The target is a bacterial DUF2750 domain-containing protein.

Target sequence: MQLEELKGKLALFKFAEEIRDDLPLFQLYKDEVWAVVTGIDDVGIWIENPSYELGVWWDDQGDLIPPNKQVKEKVKANILIPWRFIKAVMSVEDERFQKVKSKQLPGFQVYR

Starting minibinder sequence: GEDEEIEAVLKKFPVLKEKDREEMYAHVRKLPKEPTMKDKEKLVKDLFDIAPFAGASSDEANQIAYETYMKAKALRAQ

Co-folded model of the target and the binder:
Amino acid sequence: MQLEELKGKLALFKFAEEIRDDLPLFQLYKDEVWAVVTGIDDVGIWIENPSYELGVWWDDQGDLIPPNKQVKEKVKANILIPWRFIKAVMSVEDERFQKVKSKQLPGFQVYR
Amino acid sequence: GEDEEIEAVLKKFPVLKEKDREEMYAHVRKLPKEPTMKDKEKLVKDLFDIAPFAGASSDEANQIAYETYMKAKALRAQ
Repeated sequence: MQLEELKGKLALFKFAEEIRDDLPLFQLYKDEVWAVVTGIDDVGIWIENPSYELGVWWDDQGDLIPPNKQVKEKVKANILIPWRFIKAVMSVEDERFQKVKSKQLPGFQVYR
Repeated sequence: GEDEEIEAVLKKFPVLKEKDREEMYAHVRKLPKEPTMKDKEKLVKDLFDIAPFAGASSDEANQIAYETYMKAKALRAQ
């Protein structure tokens, strides 16, 4: 009922199956993720990937750069998920949990 | 054969189950003998995207995609 109160909070999202193949575009590899809500509007909910990885994988000769030589940069990205693709959202109101869990998600994706 | 050589690379990574390796190999099969840059990019991207669903970290997914692609490239060049 009080969706506006989610803004700025960490929430657990369950996404619908029809968006699953698009999730990797945002470096989301599960349909259940913890993410901070950065915005809410009529279209959907804005969530943050705090460590979206940008990098150059290919050199100027068209050769794949070995992983240990790739220059990578992590940036904050905001992703809009339309409401129809969200099956459930859970928020835990304990502030200590919010701070600890956010720190435990560097790189955004927890592969478990 | 090609199947065996790609499987040997993929089996170095215990996070990948048989279904994951079969899915990755299906993408390797699509690489033409003389691939364009778009063909190469698509294969590497597809391989990278499968590994995290199997539980791989981002670093591990990158390594899997790299080694699998390099083997596929070598096999096409013979």

All structures and binding outcomes described here are computed predictions, not measurements.

Taken on its own, E41→Y in binder helix 3 is predicted to be binding-neutral. The glutamate lies against target W58, and the tyrosine does the same without finding another partner. An aromatic ring seems to add little here, and the starting design remains the running best.

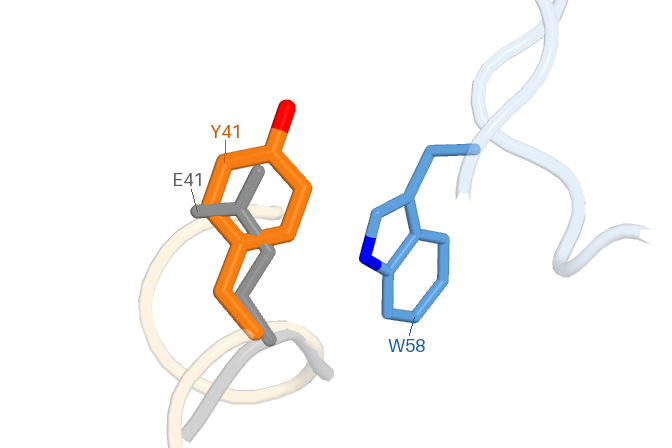
E41→Y beside target W58, with the old side chain in gray, the new one in orange and the target in blue. Here and below, any dashes link polar atoms that lie close in one sampled model; only those that persist from model to model count as bonds in the text.

The prediction for S57→A is a neutral change. This binder loop residue makes no lasting contact with the target as either serine or alanine, which suggests that its hydroxyl is dispensable. The substitution is not carried forward.

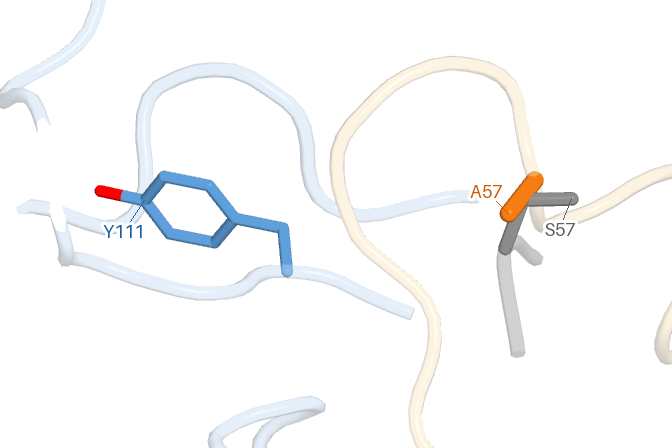
S57→A, shown with target Y111.

When Y66→L is introduced into the running best, predicted binding declines sharply. Binder Y66, in helix 4, rests along target L64, I65, P66 and P67, whereas the leucine variant cannot be placed on the target with confidence. Aromatic rings pack well against prolines, and a smaller, branched side chain probably covers this stretch poorly. Y66 stays.

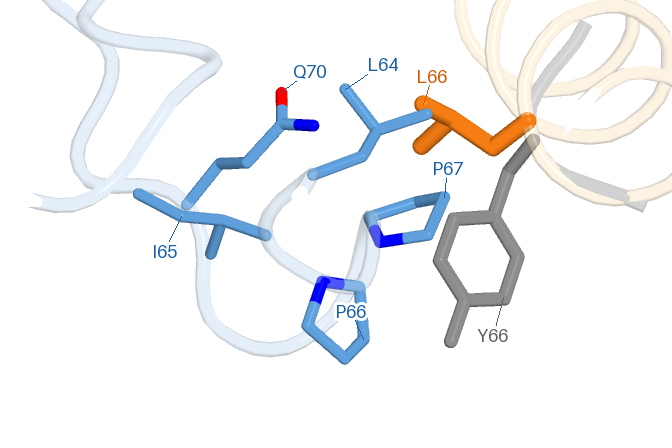
Y66→L superimposed on the earlier design's pose, with target L64, I65, P66, P67 and Q70.

Taken together, K40→V and A56→Y are predicted to disfavor binding strongly. Binder K40, in helix 3, lies against target W58, while binder A56 sits in a loop without a steady partner. The variant has no reliable binding mode. Valine may be too short to reach the tryptophan, or tyrosine too bulky for the loop, but the effects cannot be separated. Neither is kept.

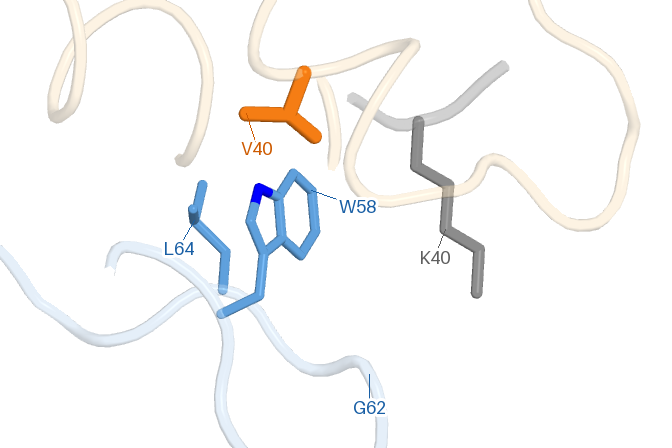
K40→V overlaid on the earlier design's pose, with target W58, G62 and L64.

For G55→A, the computed result is a setback. Binder G55 has no persistent target contact, so the contacts do not explain why the variant's placement becomes uncertain. The loop may need a backbone conformation that glycine adopts more easily than alanine. G55 is retained.

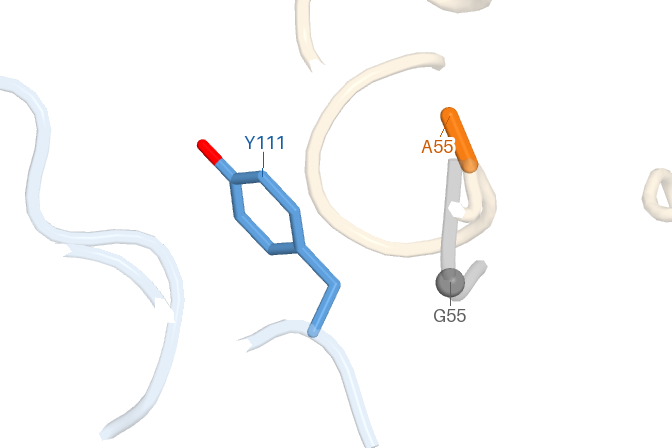
G55→A superimposed on the earlier design's pose, with target Y111.

With Y69→L in the running best, modeled binding declines. Binder Y69, in helix 4, contacts target W58 and L64, and no dependable complex emerges with leucine. Nonpolar character alone seems insufficient, perhaps because leucine lacks the reach and flat face of the ring. The variant is set aside.

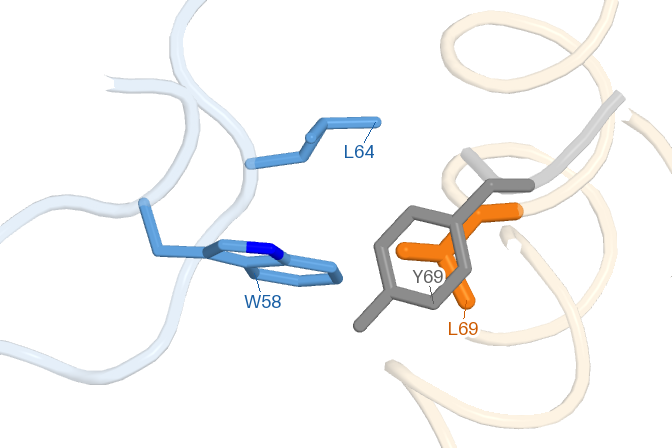
Y69→L beside target W58 and L64.

On its own, Y66→M is predicted to disfavor binding strongly. With the tyrosine gone from the target's L64 to P67 stretch, the binder's position is again unresolved. Methionine is longer and more flexible than leucine yet also fares badly, pointing to a need for the tyrosine's shape. The running best is unchanged.

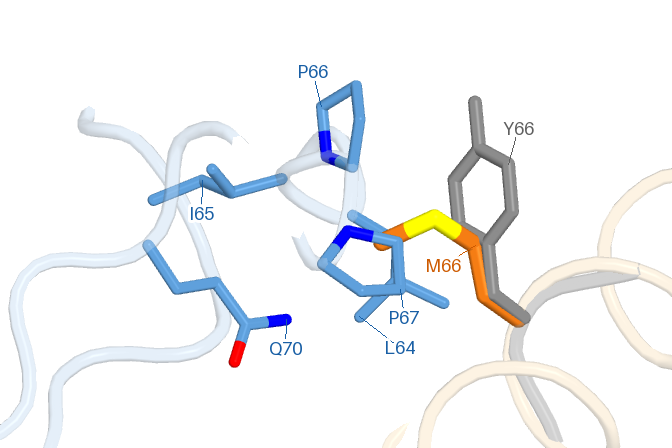
Y66→M overlaid on the earlier design's pose, with target L64, I65, P66, P67 and Q70.

The modeled outcome for D49→W is neutral. Binder D49, in helix 3, only grazes target P24 and Y29, while tryptophan settles against target P24 and L25. The added nonpolar contact brings no evident benefit, so filling this spot may matter little. The aspartate is kept.

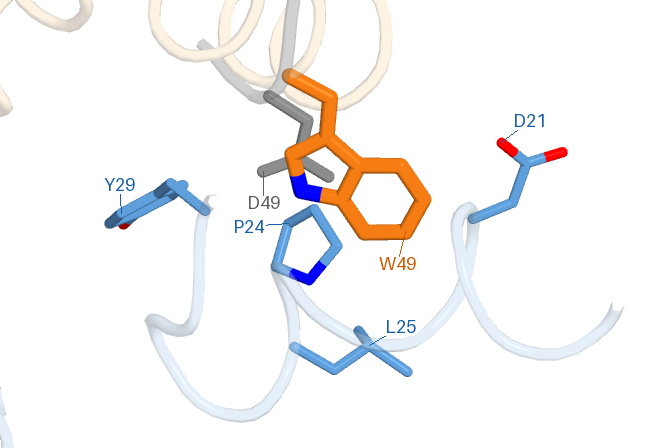
D49→W with target D21, P24, L25 and Y29.

When P52→T and S58→D are introduced together, predicted binding declines. In the running best, binder P52 in helix 3 touches target Y29, and binder S58 in helix 4 hydrogen-bonds to target E53. The variant gives no trustworthy pose. An aspartate facing a glutamate could be repulsive, although the threonine may also contribute. Both are dropped.

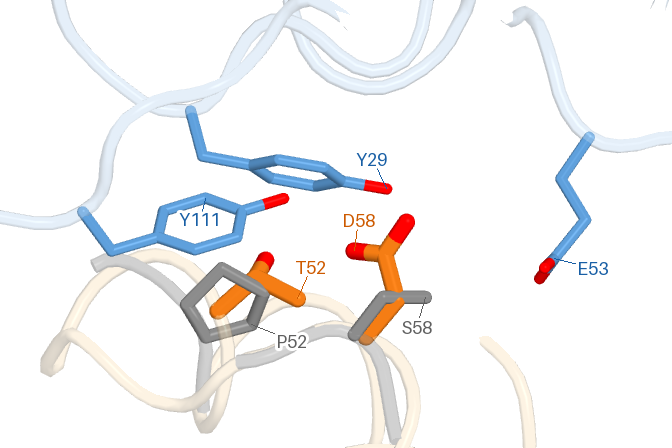
S58→D and P52→T superimposed on the earlier design's pose, with target Y29, E53 and Y111.

Taken alone, Y69→R is expected to disfavor binding strongly. Arginine replaces the ring that meets target W58 and L64, and the bound arrangement becomes uncertain. Although arginine can stack on tryptophan, its charge and flexibility probably suit this nonpolar patch poorly. Together with the leucine result, this suggests a preference for an aromatic residue, and Y69 stays.

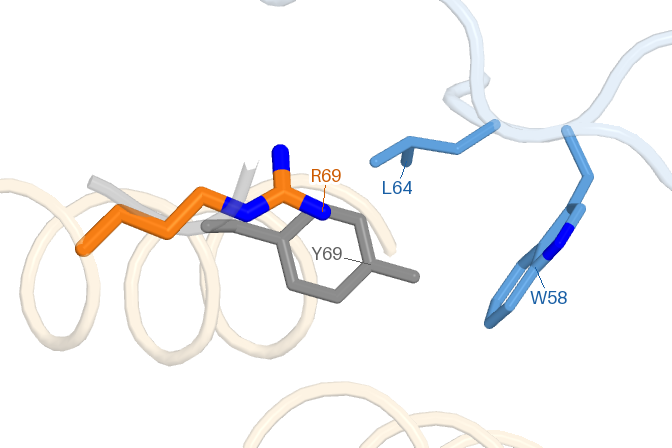
Y69→R beside target W58 and L64.

The prediction for N62→Y is an improvement. Binder N62, in helix 4, contacts target P67 and hydrogen-bonds to target Q70. Tyrosine lies against both, extends to target W57 and L64, and hydrogen-bonds instead to the backbone of target I65. Binder Q63 also comes to rest on target P67. The gain plausibly reflects a ring that covers more nonpolar surface while its hydroxyl finds a polar partner. This variant becomes the running best.

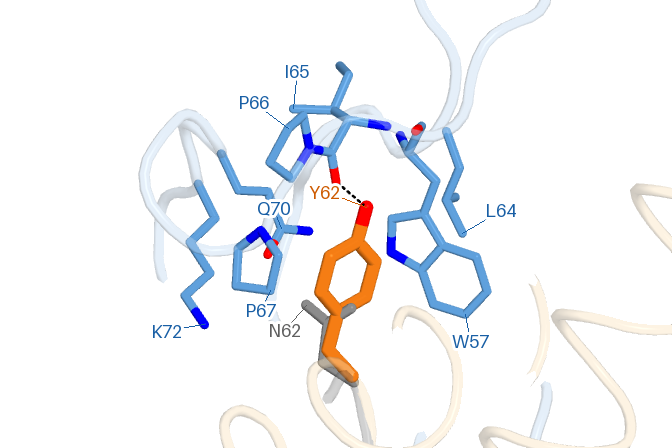
N62→Y among target W57, L64, I65, P66, P67, Q70 and K72.

When Y66→R is introduced into this new running best, modeled binding falls steeply. The variant has no well-defined position on the target, even with binder Y62 present. Like leucine and methionine, arginine apparently cannot reproduce the fit of the tyrosine along target L64 to P67, and it is not adopted.

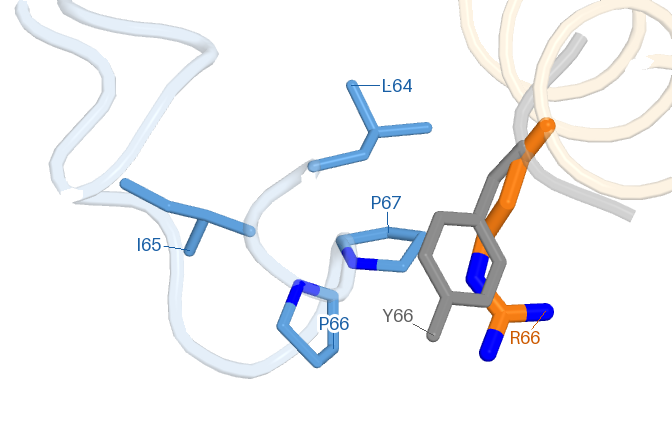
Y66→R with target L64, I65, P66 and P67.

By itself, E41→D appears binding-neutral in the model. The shorter acid hydrogen-bonds to target W58, where the glutamate simply leans on it. Elsewhere, binder K45 gains contact with target W57, and binder Y62 loses contact with target L64. These shifts may offset one another, or each may be minor. E41 is retained.

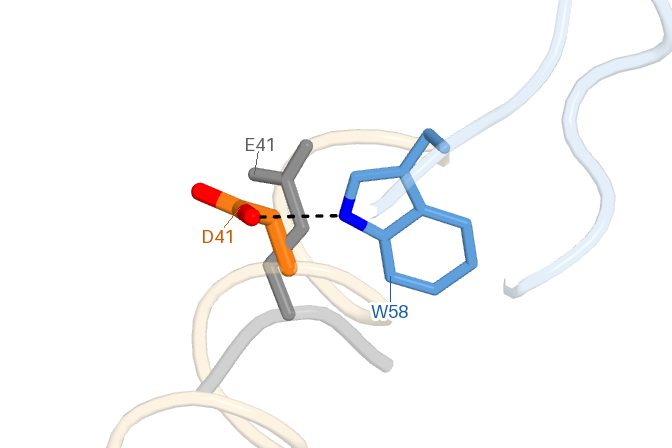
E41→D beside target W58.

For V44→F with F48→I, the computed result is an improvement. Both positions lie in binder helix 3 and keep their partners: target W57, W58 and L64 for position 44, and target W57 for position 48. Binder K45 gains contact with target W57, while binder Y62 parts from target L64. Moving the aromatic bulk by one helical turn may fit the tryptophans more closely, but neither substitution can be credited alone. Both join Y62 in the running best.

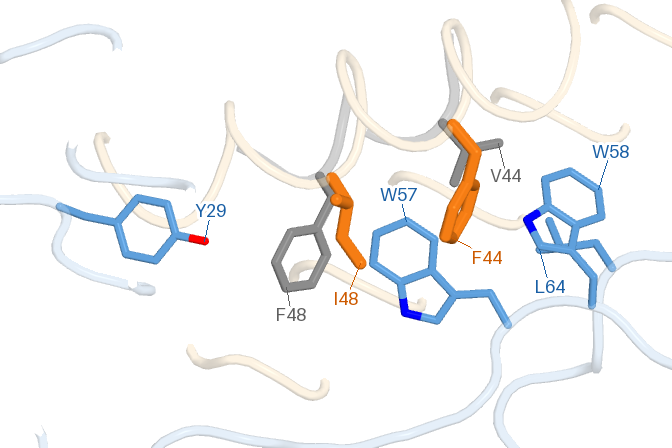
V44→F and F48→I with target Y29, W57, W58 and L64.

When E41→V and Y62→H enter the running best, predicted binding declines. Valine preserves the contact with target W58. Histidine still meets target P67 and Q70 and adds a hydrogen bond to target K72, but gives up target W57 and the bond to the target I65 backbone. Binder Q63 also loses target P67, and binder Y66 loses target I65. These losses, and the earlier tolerance at position 41, make histidine the likelier cause, though it is not tested alone. The pair is discarded.

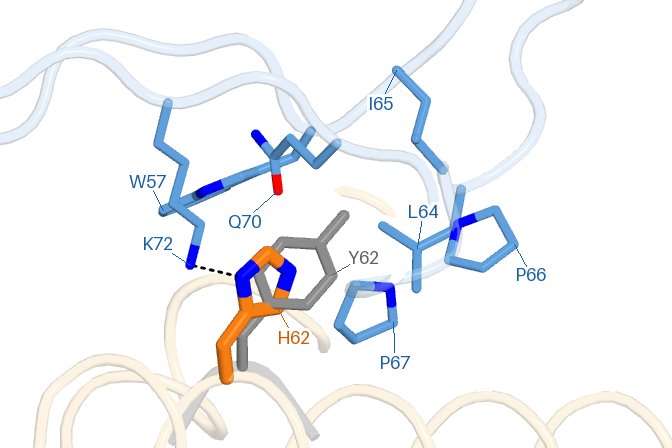
Y62→H among target W57, L64, I65, P66, P67, Q70 and K72.

Taken on its own, P52→R is predicted to favor binding. Arginine, like proline, lies against target Y29. Binder F53 now reaches target R20, while binder D49 loses both its packing and its hydrogen bond with target Y29. The guanidinium group may interact favorably with the aromatic ring, or removing proline may let this part of helix 3 settle differently. R52 is carried into the running best.

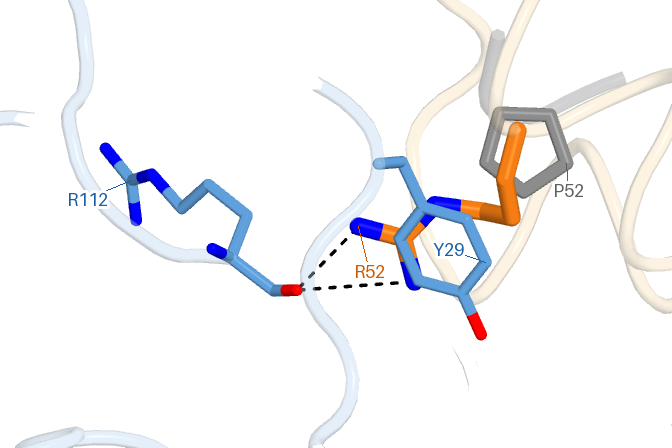
P52→R with target Y29 and R112.

The modeled outcome for K45→Y is a setback. Both side chains contact target W57 from binder helix 3, but in the variant binder Y66 loses target I65. The rigid ring may nudge the binder out of position where a flexible lysine can adapt. K45 is kept.

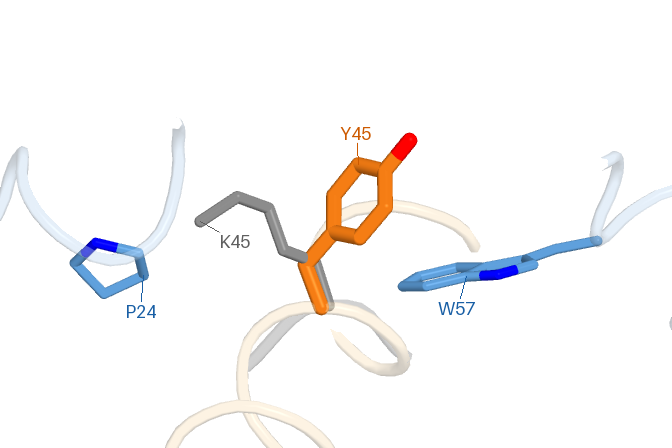
K45→Y with target P24 and W57.

When R52→I is introduced into the running best, predicted binding declines sharply. Isoleucine maintains the contact with target Y29 and adds target Y111, yet binder D49 loses target P24 and binder F53 loses target R20. A short, branched residue may, like proline, hold this segment less favorably than arginine does, outweighing the extra contact. R52 stays.

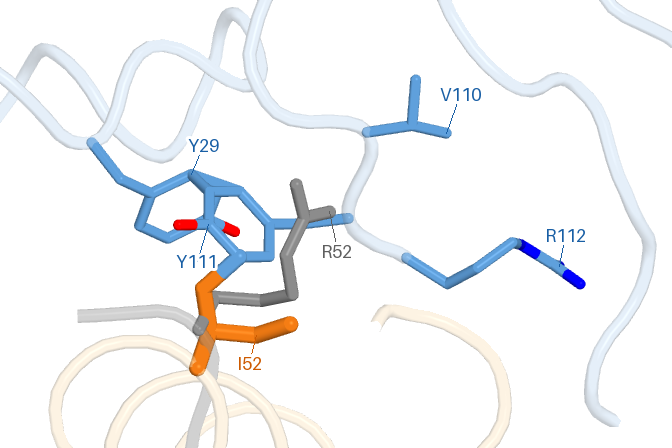
R52→I with target Y29, V110, Y111 and R112.

The best design overall carries V44→F, F48→I, P52→R and N62→Y. It is predicted to bind far better than the starting design, and its interface is modeled with confidence.

Final sequence: GEDEEIEAVLKKFPVLKEKDREEMYAHVRKLPKEPTMKDKEKLFKDLIDIARFAGASSDEAYQIAYETYMKAKALRAQ

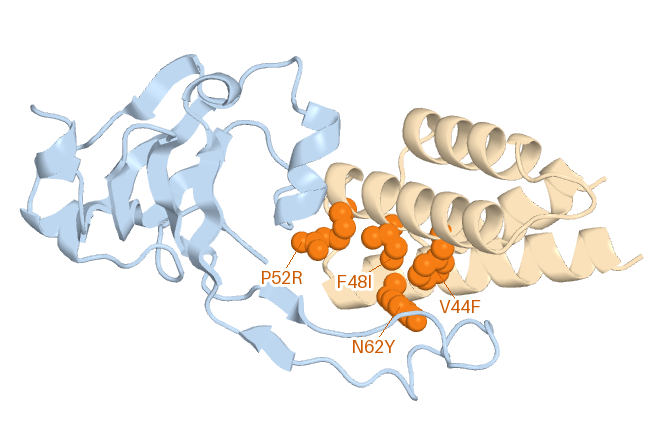
The final complex, with the target in pale blue, the binder in pale orange and the side chains that differ from the start as orange spheres.

The predictions favor a binder that covers target W57, W58 and the L64 to P67 stretch with aromatic side chains. In binder helix 4, this means tyrosine at position 66 along the target prolines, tyrosine at 69 against target W58 and L64, and tyrosine at 62, where it combines packing with a hydrogen bond to the target backbone. In helix 3, they favor F44 paired with the smaller I48 at the target tryptophans, and R52 against target Y29, with the neighboring binder F53 spanning target R20, P24 and Y29. Binder S58 and D59 supply polar contacts to target E53 and K72, although their individual value is untested.

The predictions disfavor replacing binder Y66 or Y69 with the aliphatic or charged residues tried, as well as tyrosine at 45, isoleucine at 52 and alanine in place of the loop residue G55. The pairs K40→V with A56→Y, P52→T with S58→D, and E41→V with Y62→H are also expected to weaken binding. Binder positions 41, 49 and 57 tolerate the single substitutions tried, with no predicted gain.